The target was a dimethylsulfonioproprionate lyase family protein from an unclassified Rhizobium.

Target sequence: MRSNADLLVADTIAPSQETAQAGGLRGRPPCLQEALDCIYNIMLASESTMMAKFTAAKVVHNLSKPGRSRAASAAIATSLTEPFAQALSELSELGTRFKGLAESLRHISSKVDWYPCKTGLFASVNFEHANAQAILVGPGGMEERGDVRIGIMLMAPYTRFPDHTQSRARTFLALSDGEFRIGEGHWTRMGIGSMAFNDAGRGLAIRCTAKPFLAVWCQLER

Starting minibinder sequence: MDLSKIDFEKLSDEEFLEKLKEYIKEILGEDVEIEVEKDDDVALEDFPDILKIPPSREGYIIRFRLPDSDIWNSVNAGALMIILYILYKYSR

Co-folded model of the target and the binder:
């Protein structure tokens, strides 16, 4: 299954909103810019490894130049509607910055293409019907470009993502409780607001228990 | 260290690179391995320049490796200074 990445310039002086005429406008949609601002304000302020934060910062720099906007949406699978709403509701209870992120994710969720990942080794038996992914930036995203990718991942309760590797290093921001295992290491609990970094080619396992798992992630393509 | 207060237009290329190496170690870590390469064929990107770094600095490529990674990163020097500024701004 393909990995996905990318995002935003938190510090650009340029307006976060293109003041546009009707029709066919250049620049990033304001709703995407708002979600991206929220994501990276949290990622860059977080306690994490330097590789995780450097990846996020470089993505932010790359996003100072907008990509090509793409209008498309595919609804999230019905079975994942309630898990998504639950994760966003719990995120909203954690203070102003997480409430803003939850609101921005809810806003853009109707404007992205949702799709499931394929199942694989060590995935829970429910995985194929218990996950949803979306690309915000990158191939197939709201903003198409080839240098960075940014995506959302969601799993229903009691779900394990198949063990996999990624061709590019990826930084995750957990937006709900879950567990990651990187390489041959131990399972590590990830709480809301924590970040994880998985280097290219290193194995990754992800699971959640009683609550849905929601995360955003970013990666560099070069 | 406030990178926004530096007048990068007044620095020679050598002075710029020395400051960049200093900030790489301060922000990314003392043990970071750094290599500098000049590539006169680098195509300049049209990014907003919040630090007002002269375009001539984009011809220097910085390769660096964090001590806990086998991966070398390659970034032009001007972009890297901006990335360090982003990291600095959120470091608390």
């Amino acid at each position: 299954m393909r990995s996905n990445a990318d995002l935003l310039v938190a510090d650009t002086i340029a307006p976060s909103q293109e003041t546009a005429q009707a029709g066919g406008l250049r620049g990033r949609p304001p709703c995407l810019q708002e979600a991206l601002d929220c994501i990276y304000n949290i990622m860059l302020a977080s306690e994490s490894t330097m590789m995780a934060k450097f990846t996020a910062a470089k993505v932010v720099h790359n996003l100072s130049k907008p990509g090509r906007s793409r209008a498309a949406s595919a609804a999230i699978a019905t079975s994942l509607t309630e898990p998504f709403a639950q994760a966003l509701s719990e995120l909203s209870e954690l203070g102003t910055r997480f409430k803003g992120l939850a609101e921005s994710l809810r806003h853009i969720s109707s404007k992205v293409d949702w799709y499931p990942c394929k199942t694989g080794l060590f995935a829970s038996v429910n995985f194929e019907h218990a996950n949803a992914q979306a690309i915000l930036v990158g191939p197939g995203g709201m903003e198409e470009r080839g240098d960075v990718r940014i995506g959302i991942m969601l799993m229903a309760p009691y779900t394990r993502f198949p063990d996999h590797t990624q061709s590019r290093a990826r930084t995750f921001l957990a937006l709900s409780d879950g567990e990651f295992r990187i390489g041959e290491g131990h399972w590590t609990r990830m709480g809301i607001g924590s970040m994880a970094f998985n280097d290219a080619g290193r194995g990754l396992a992800i699971r959640c228990t009683a609550k849905p798992f929601l995360a955003v992630w970013c990666q560099l393509e070069r | 260290m406030d990178l926004s207060k530096i007048d990068f237009e007044k620095l020679s290329d050598e002075e710029f690179l020395e400051k960049l190496k200093e900030y790489i170690k301060e922000i990314l870590g003392e043990d970071v391995e750094i290599e500098v390469e000049k590539d006169d064929d680098v195509a300049l990107e049209d990014f907003p320049d919040i630090l007002k770094i002269p375009p001539s600095r984009e011809g220097y490529i910085i390769r660096f490796r964090l001590p806990d990674s086998d991966i070398w990163n390659s970034v032009n020097a001007g972009a890297l200074m901006i990335i360090l500024y982003i990291l600095y701004k959120y470091s608390r």

All structures and binding outcomes described here were predicted by computer, and none was measured.

## Step 1: Phe64 and Ile86

With leucine in place of the binder's Phe64 and tryptophan in place of its Ile86, the predicted interaction with the target was greatly weakened. The starting design remained the incumbent, the best design so far.

On the second strand, Leu64 still lay against the target's Phe54, as phenylalanine had. In the third helix, Ile86 had rested on the target's Ala57 and His61, but tryptophan found no stable contact, and the binder shifted on the target. The indole ring may have been too bulky there, although this step alone could not separate the replacements.

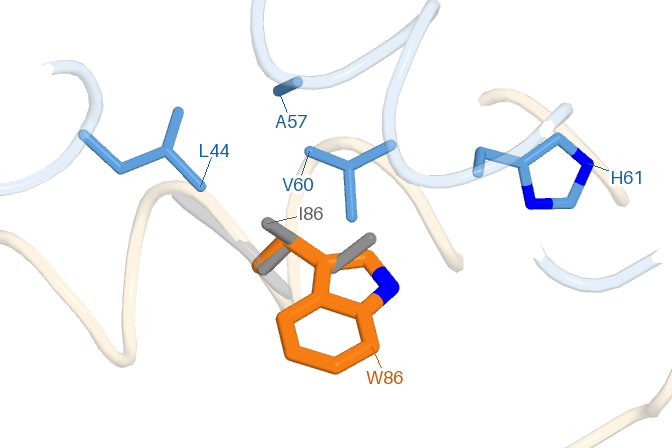
Tryptophan in place of Ile86 near target Leu44, Ala57, Val60 and His61, with the old side chain gray, the new one orange and target residues blue. In every panel, a dashed line is a polar contact in that particular model; a bond that most other predictions lack is treated as absent in the text.

## Step 2: Ile27 and Tyr90

Proline in place of Ile27 and phenylalanine in place of Tyr90 gave the incumbent a large advantage in predicted binding.

Position 27, in the first helix, only grazed the target's Met50 before and after. In the third helix, Phe90 kept tyrosine's contact with target Leu44 but lacked the hydroxyl that had hydrogen bonded to Asn41. The binder moved: its Glu45 gained a hydrogen bond to target His61, while its Phe47 left His61, Asn62 and Lys65. Proline tends to disrupt helices, so the loss could not be assigned to the missing hydroxyl.

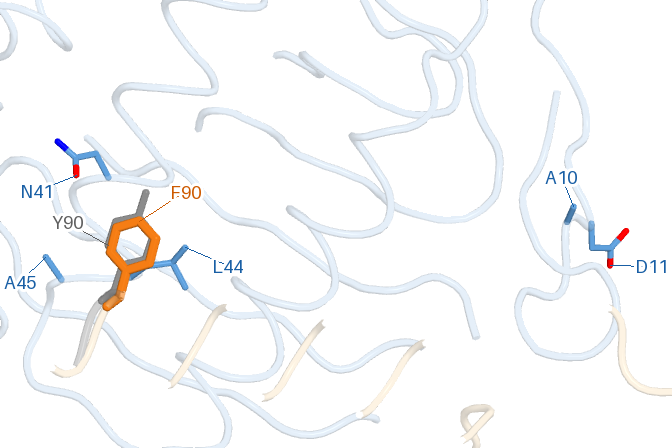
Phenylalanine in place of Tyr90, with target Ala10, Asp11, Asn41, Leu44 and Ala45.

## Step 3: Phe47 and Ile83

After glutamine was put in place of Phe47 and alanine in place of Ile83, the binder was expected to lose much of its affinity relative to the incumbent.

Phe47, in a loop, had covered the target's His61, Asn62 and Lys65. Ile83, in the third helix, had sat among Phe54, Ala57, Lys58 and His61. The variant could not be placed reliably, so its contacts were unknown. Both replacements removed nonpolar surface, and either or both could have undermined the interface.

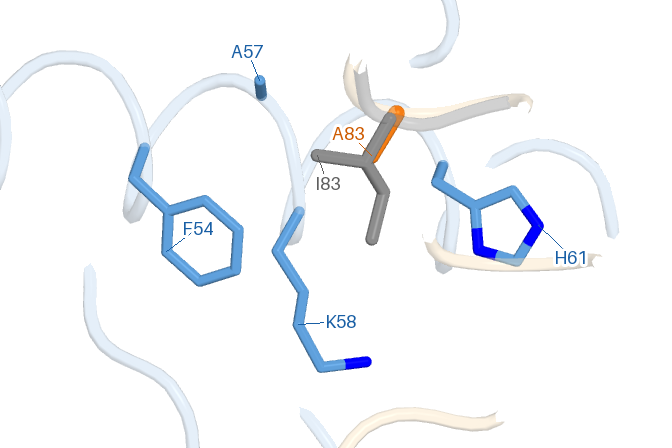
Alanine in place of Ile83, with the variant laid onto the earlier design's pose beside target Phe54, Ala57, Lys58 and His61.

## Step 4: Ile86

Compared with the incumbent, the binder carrying phenylalanine in place of Ile86 showed a large loss of predicted affinity.

Isoleucine had fitted against the target's Ala57 and His61, whereas this variant had no dependable binding position. The replacement came alone, so it accounted for the result. Together with the tryptophan in step 1, it suggested that this site suited a compact aliphatic side chain better than an aromatic ring.

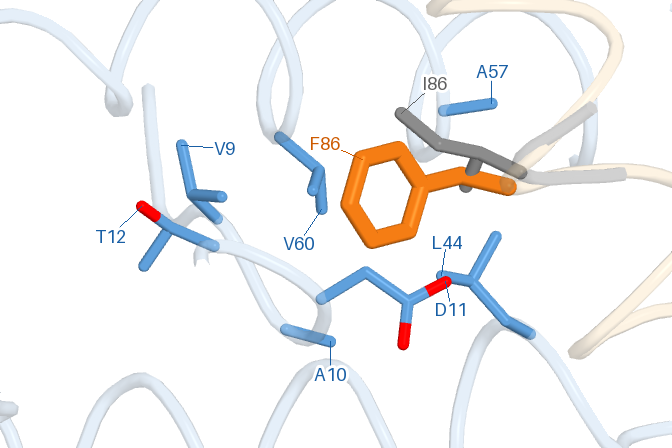
Phenylalanine in place of Ile86, with the variant laid onto the earlier design's pose beside target Val9, Ala10, Asp11, Thr12, Leu44, Ala57 and Val60.

## Step 5: Asn73

In the variant with lysine in place of Asn73, the modelled interaction was much weaker than the incumbent's.

Asn73, on the third strand, had only brushed the target's Met51 and Phe54, and with lysine the binder's placement became uncertain. Such light contacts did not explain so large a loss. Possibly a long, charged side chain was hard to accommodate beside that nonpolar patch.

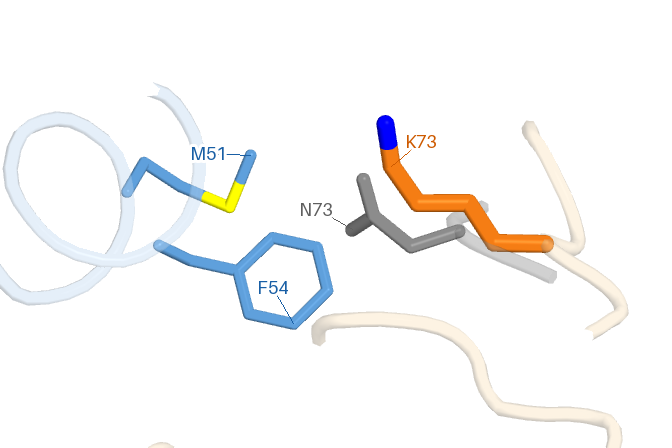
Lysine in place of Asn73, with target Met51 and Phe54.

## Step 6: Ser74 and Ala79

Glutamate in place of Ser74 and serine in place of Ala79 gave the variant the advantage in predicted binding. It became the incumbent, and both replacements were carried forward.

Position 74, on the third strand, had no lasting target contact with either residue. In the third helix, Ser79 kept alanine's packing against the target's His61 and added a hydrogen bond to it. Serine offers a hydroxyl with little extra bulk, a good match for a nearby histidine. That was a plausible source of the gain, but a contribution from Glu74 could not be excluded.

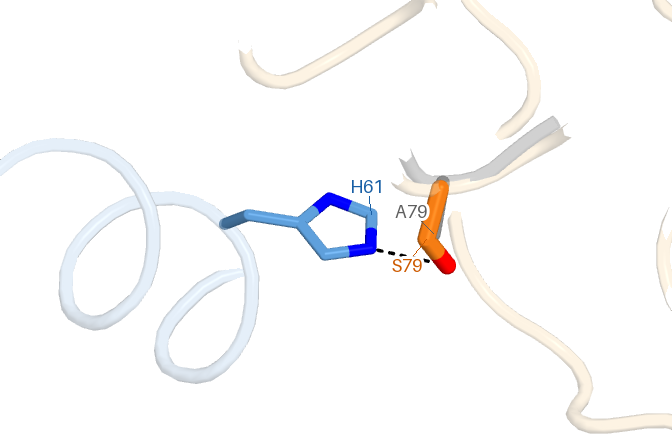
Serine in place of Ala79, with target His61.

## Step 7: Ser79

With glutamate in place of Ser79, the binder was expected to have lower affinity than the incumbent, so serine stayed.

Glu79 still leaned on the target's His61 and formed a salt bridge with Lys58, but the hydrogen bond to His61 disappeared. The binder's Asp46 also gained a backbone hydrogen bond to target Lys65. Exposed salt bridges often repay little of the cost of stripping water from their charges, which may be why the short, neutral serine did better.

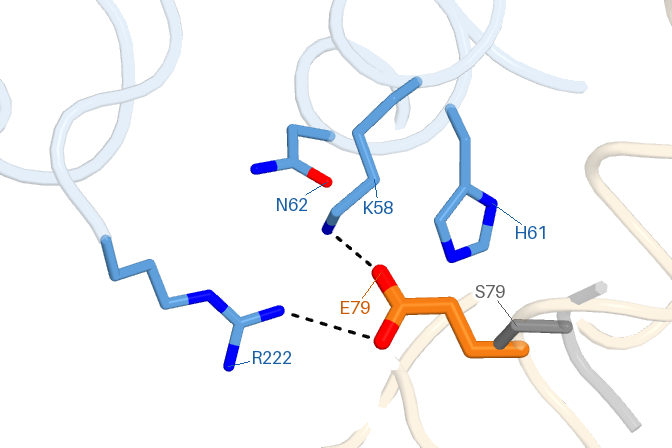
Glutamate in place of Ser79, with target Lys58, His61, Asn62 and Arg222.

## Step 8: Phe64

The binder carrying only leucine in place of Phe64 showed essentially no change in predicted affinity from the incumbent, and the replacement was not kept.

Leucine maintained the strand's contact with the target's Phe54, and the binder's Leu28 now reached that ring too. Nonpolar cover apparently sufficed here, aromatic or not. This pointed to Trp86 as the likelier cause of the loss in step 1, although the background had since changed.

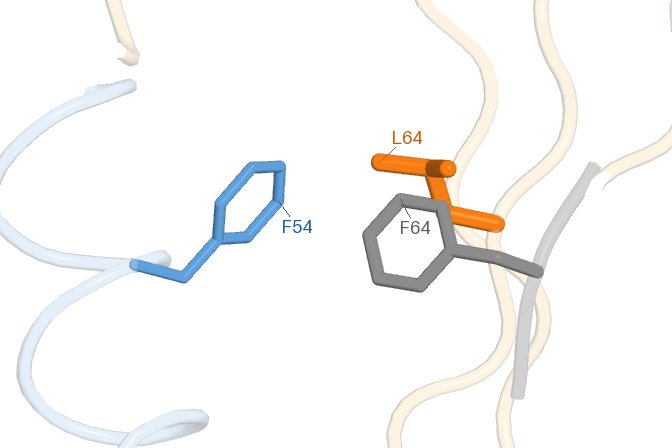
Leucine in place of Phe64, with target Phe54.

## Step 9: Leu66

With phenylalanine in place of Leu66, the predicted interaction was strengthened, and this variant became the incumbent.

From its loop, leucine had touched the target's Met50 and Met51. Phenylalanine retained both and extended to Phe54, while the binder's Leu87 picked up Met50. Flexible methionine side chains mold well around aromatic rings, so the larger residue probably filled this nonpolar patch more completely.

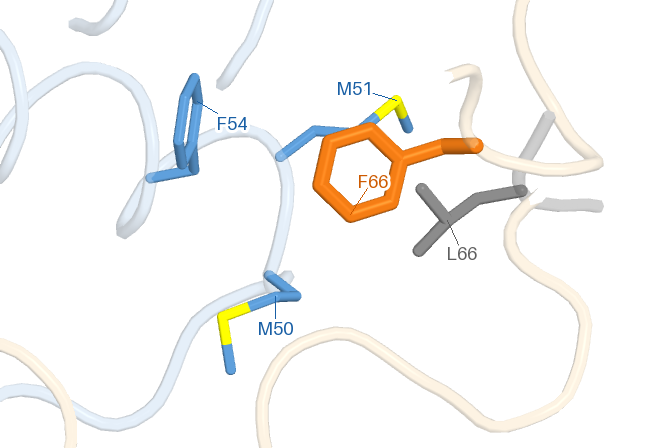
Phenylalanine in place of Leu66, with target Met50, Met51 and Phe54.

## Step 10: Asp70 and Tyr90

Glutamate in place of Asp70 and glycine in place of Tyr90 produced roughly a tie in computed binding, and the incumbent stood.

The loop residue at 70 lost a marginal contact with the target's Asp199. Tyr90 had by now been hydrogen bonding to target Asn41 and the backbone of Ala5, and lying against Ala5, Val9, Leu44 and Ala45. Glycine merely skimmed Leu44 and Ala45, and the binder's Ile86 traded target Thr12 for Val60.

The contacts did not explain why losing so much cost so little. Unless Glu70 compensated, Tyr90 was dispensable, which cast more suspicion on the proline in step 2.

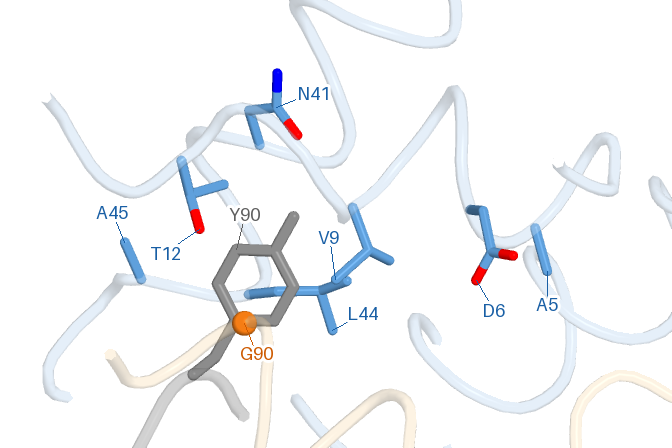
Glycine in place of Tyr90, with target Ala5, Asp6, Val9, Thr12, Asn41, Leu44 and Ala45.

## Step 11: Ile27 and Asp46

After valine was put in place of Ile27 and leucine in place of Asp46, the binder was expected to lose affinity relative to the incumbent.

Val27 grazed the target's Met50 just as isoleucine had, while Leu46 gave up aspartate's faint contact with Lys65. The neighboring binder residues changed more: Phe47 lost target Asn62 and Lys65, and Pro48 lost Ser64. Removing a negative charge near the lysine may have loosened this loop, though valine's share was unknown.

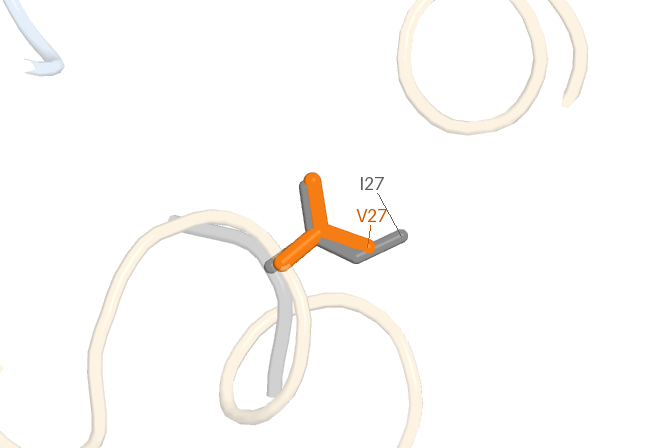
Valine in place of Ile27, with no target residue close enough to be drawn.

## Step 12: Ser79 and Tyr85

Against the incumbent, the binder carrying proline in place of Ser79 and phenylalanine in place of Tyr85 showed a steep drop in predicted affinity.

Both positions lay in the third helix. Pro79 lost serine's hydrogen bond and packing with the target's His61. The binder settled differently, and Phe85 met target Met50, Met51 and Phe54, where tyrosine had made no consistent contact. The binder's Val75 gained Phe54, but its Leu28 left Met50 and its Phe47 left Asn62 and Lys65. The new contacts probably reflected a displaced helix, though neither replacement was tested alone.

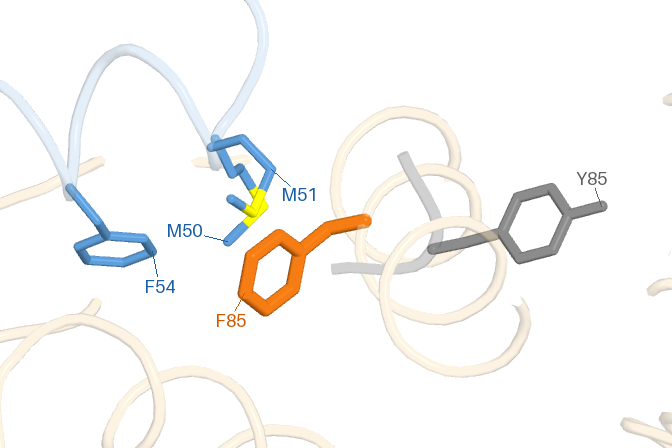
Phenylalanine in place of Tyr85, with the old binder laid onto the new pose beside target Met50, Met51 and Phe54.

## Step 13: Phe66 and Asp68

With leucine in place of Phe66 and asparagine in place of Asp68, the modelled interaction was weakened, and the incumbent was retained.

Leu66 held the target's Met50 and Met51 but no longer reached Phe54. In the same loop, Asn68 lost aspartate's glancing contact with Met51, and Ser69 lost its hydrogen bond to target Asp199. The binder's Asn73 switched from Phe54 to Met51, and its Ile86 from Thr12 to Val60. The result agreed with the preference for phenylalanine in step 9, although Asn68 may have contributed.

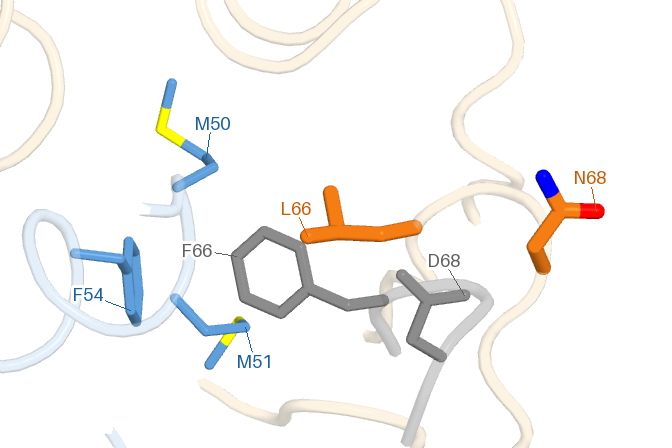
Leucine in place of Phe66 and asparagine in place of Asp68, with target Met50, Met51 and Phe54.

## Step 14: Phe47 and Leu87

Glycine in place of Phe47 and phenylalanine in place of Leu87 left the incumbent far ahead in predicted binding.

In the third helix, Phe87 touched the same target residues as leucine: Met50, Lys53, Phe54 and Ala57. Glycine abandoned Phe47's hold on His61, Asn62 and Lys65. Nearby, the binder's Pro48 reached His61 and its Asp46 made a backbone hydrogen bond to Lys65, while Ile86 gained Val60. However, binder Leu28, Ser69 and Asn73 lost Met50, Asp199 and Phe54, respectively. Losing the ring at 47 was a likely cause, as in step 3, but crowding at 87 was also possible.

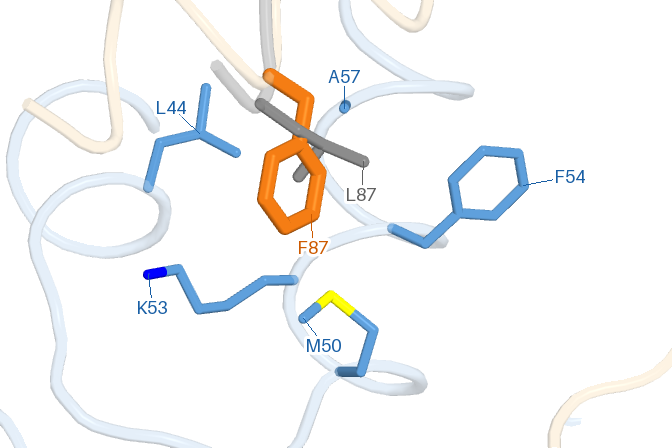
Phenylalanine in place of Leu87, with target Leu44, Met50, Lys53, Phe54 and Ala57.

## Step 15: Ile83

After leucine was put in place of Ile83, the binder was expected to fall far below the incumbent in affinity.

Leucine contacted the target's Phe54, Ala57, Lys58 and His61, just as isoleucine had, but the binder's Ile86, a helical turn away, lost Ala57 and His61. The two side chains are isomers that branch at different carbons, so shape probably mattered: leucine may have kept the helix from seating closely.

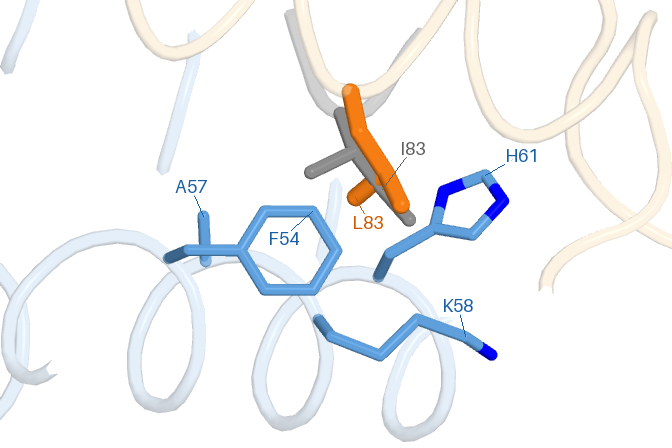
Leucine in place of Ile83, with target Phe54, Ala57, Lys58 and His61.

## The final design and the target's preferences

The best design was the incumbent from step 9, with glutamate in place of Ser74, serine in place of Ala79 and phenylalanine in place of Leu66. It was predicted to bind far better than the start, with a confidently modelled interface.

Final sequence: MDLSKIDFEKLSDEEFLEKLKEYIKEILGEDVEIEVEKDDDVALEDFPDILKIPPSREGYIIRFRFPDSDIWNEVNAGSLMIILYILYKYSR

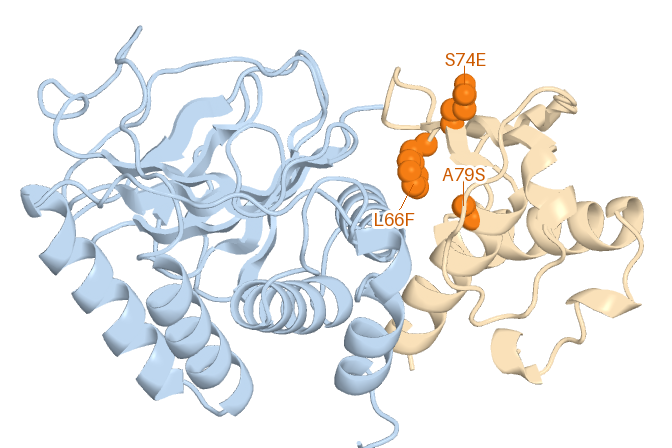
The whole final complex, with the target pale blue, the binder pale orange and side chains that differ from the start as orange spheres.

The predictions favored close, mostly nonpolar packing along the target's helical surface from Met50 to His61. On the binder, that meant isoleucine at 83 and 86, phenylalanine at 66 over the target's methionines and Phe54, and a small serine at 79 hydrogen bonding to His61. Either phenylalanine or leucine served at 64. Keeping Phe47 against target His61, Asn62 and Lys65 was also favored, as was keeping Leu87, though both were only changed in pairs. Tyr90 appeared less important than its contacts implied.

The predictions argued against aromatic rings at 86, leucine at 83, lysine at 73 and glutamate at 79. Less directly, they disfavored prolines at the helical positions 27 and 79, and disturbing the loop around Asp46.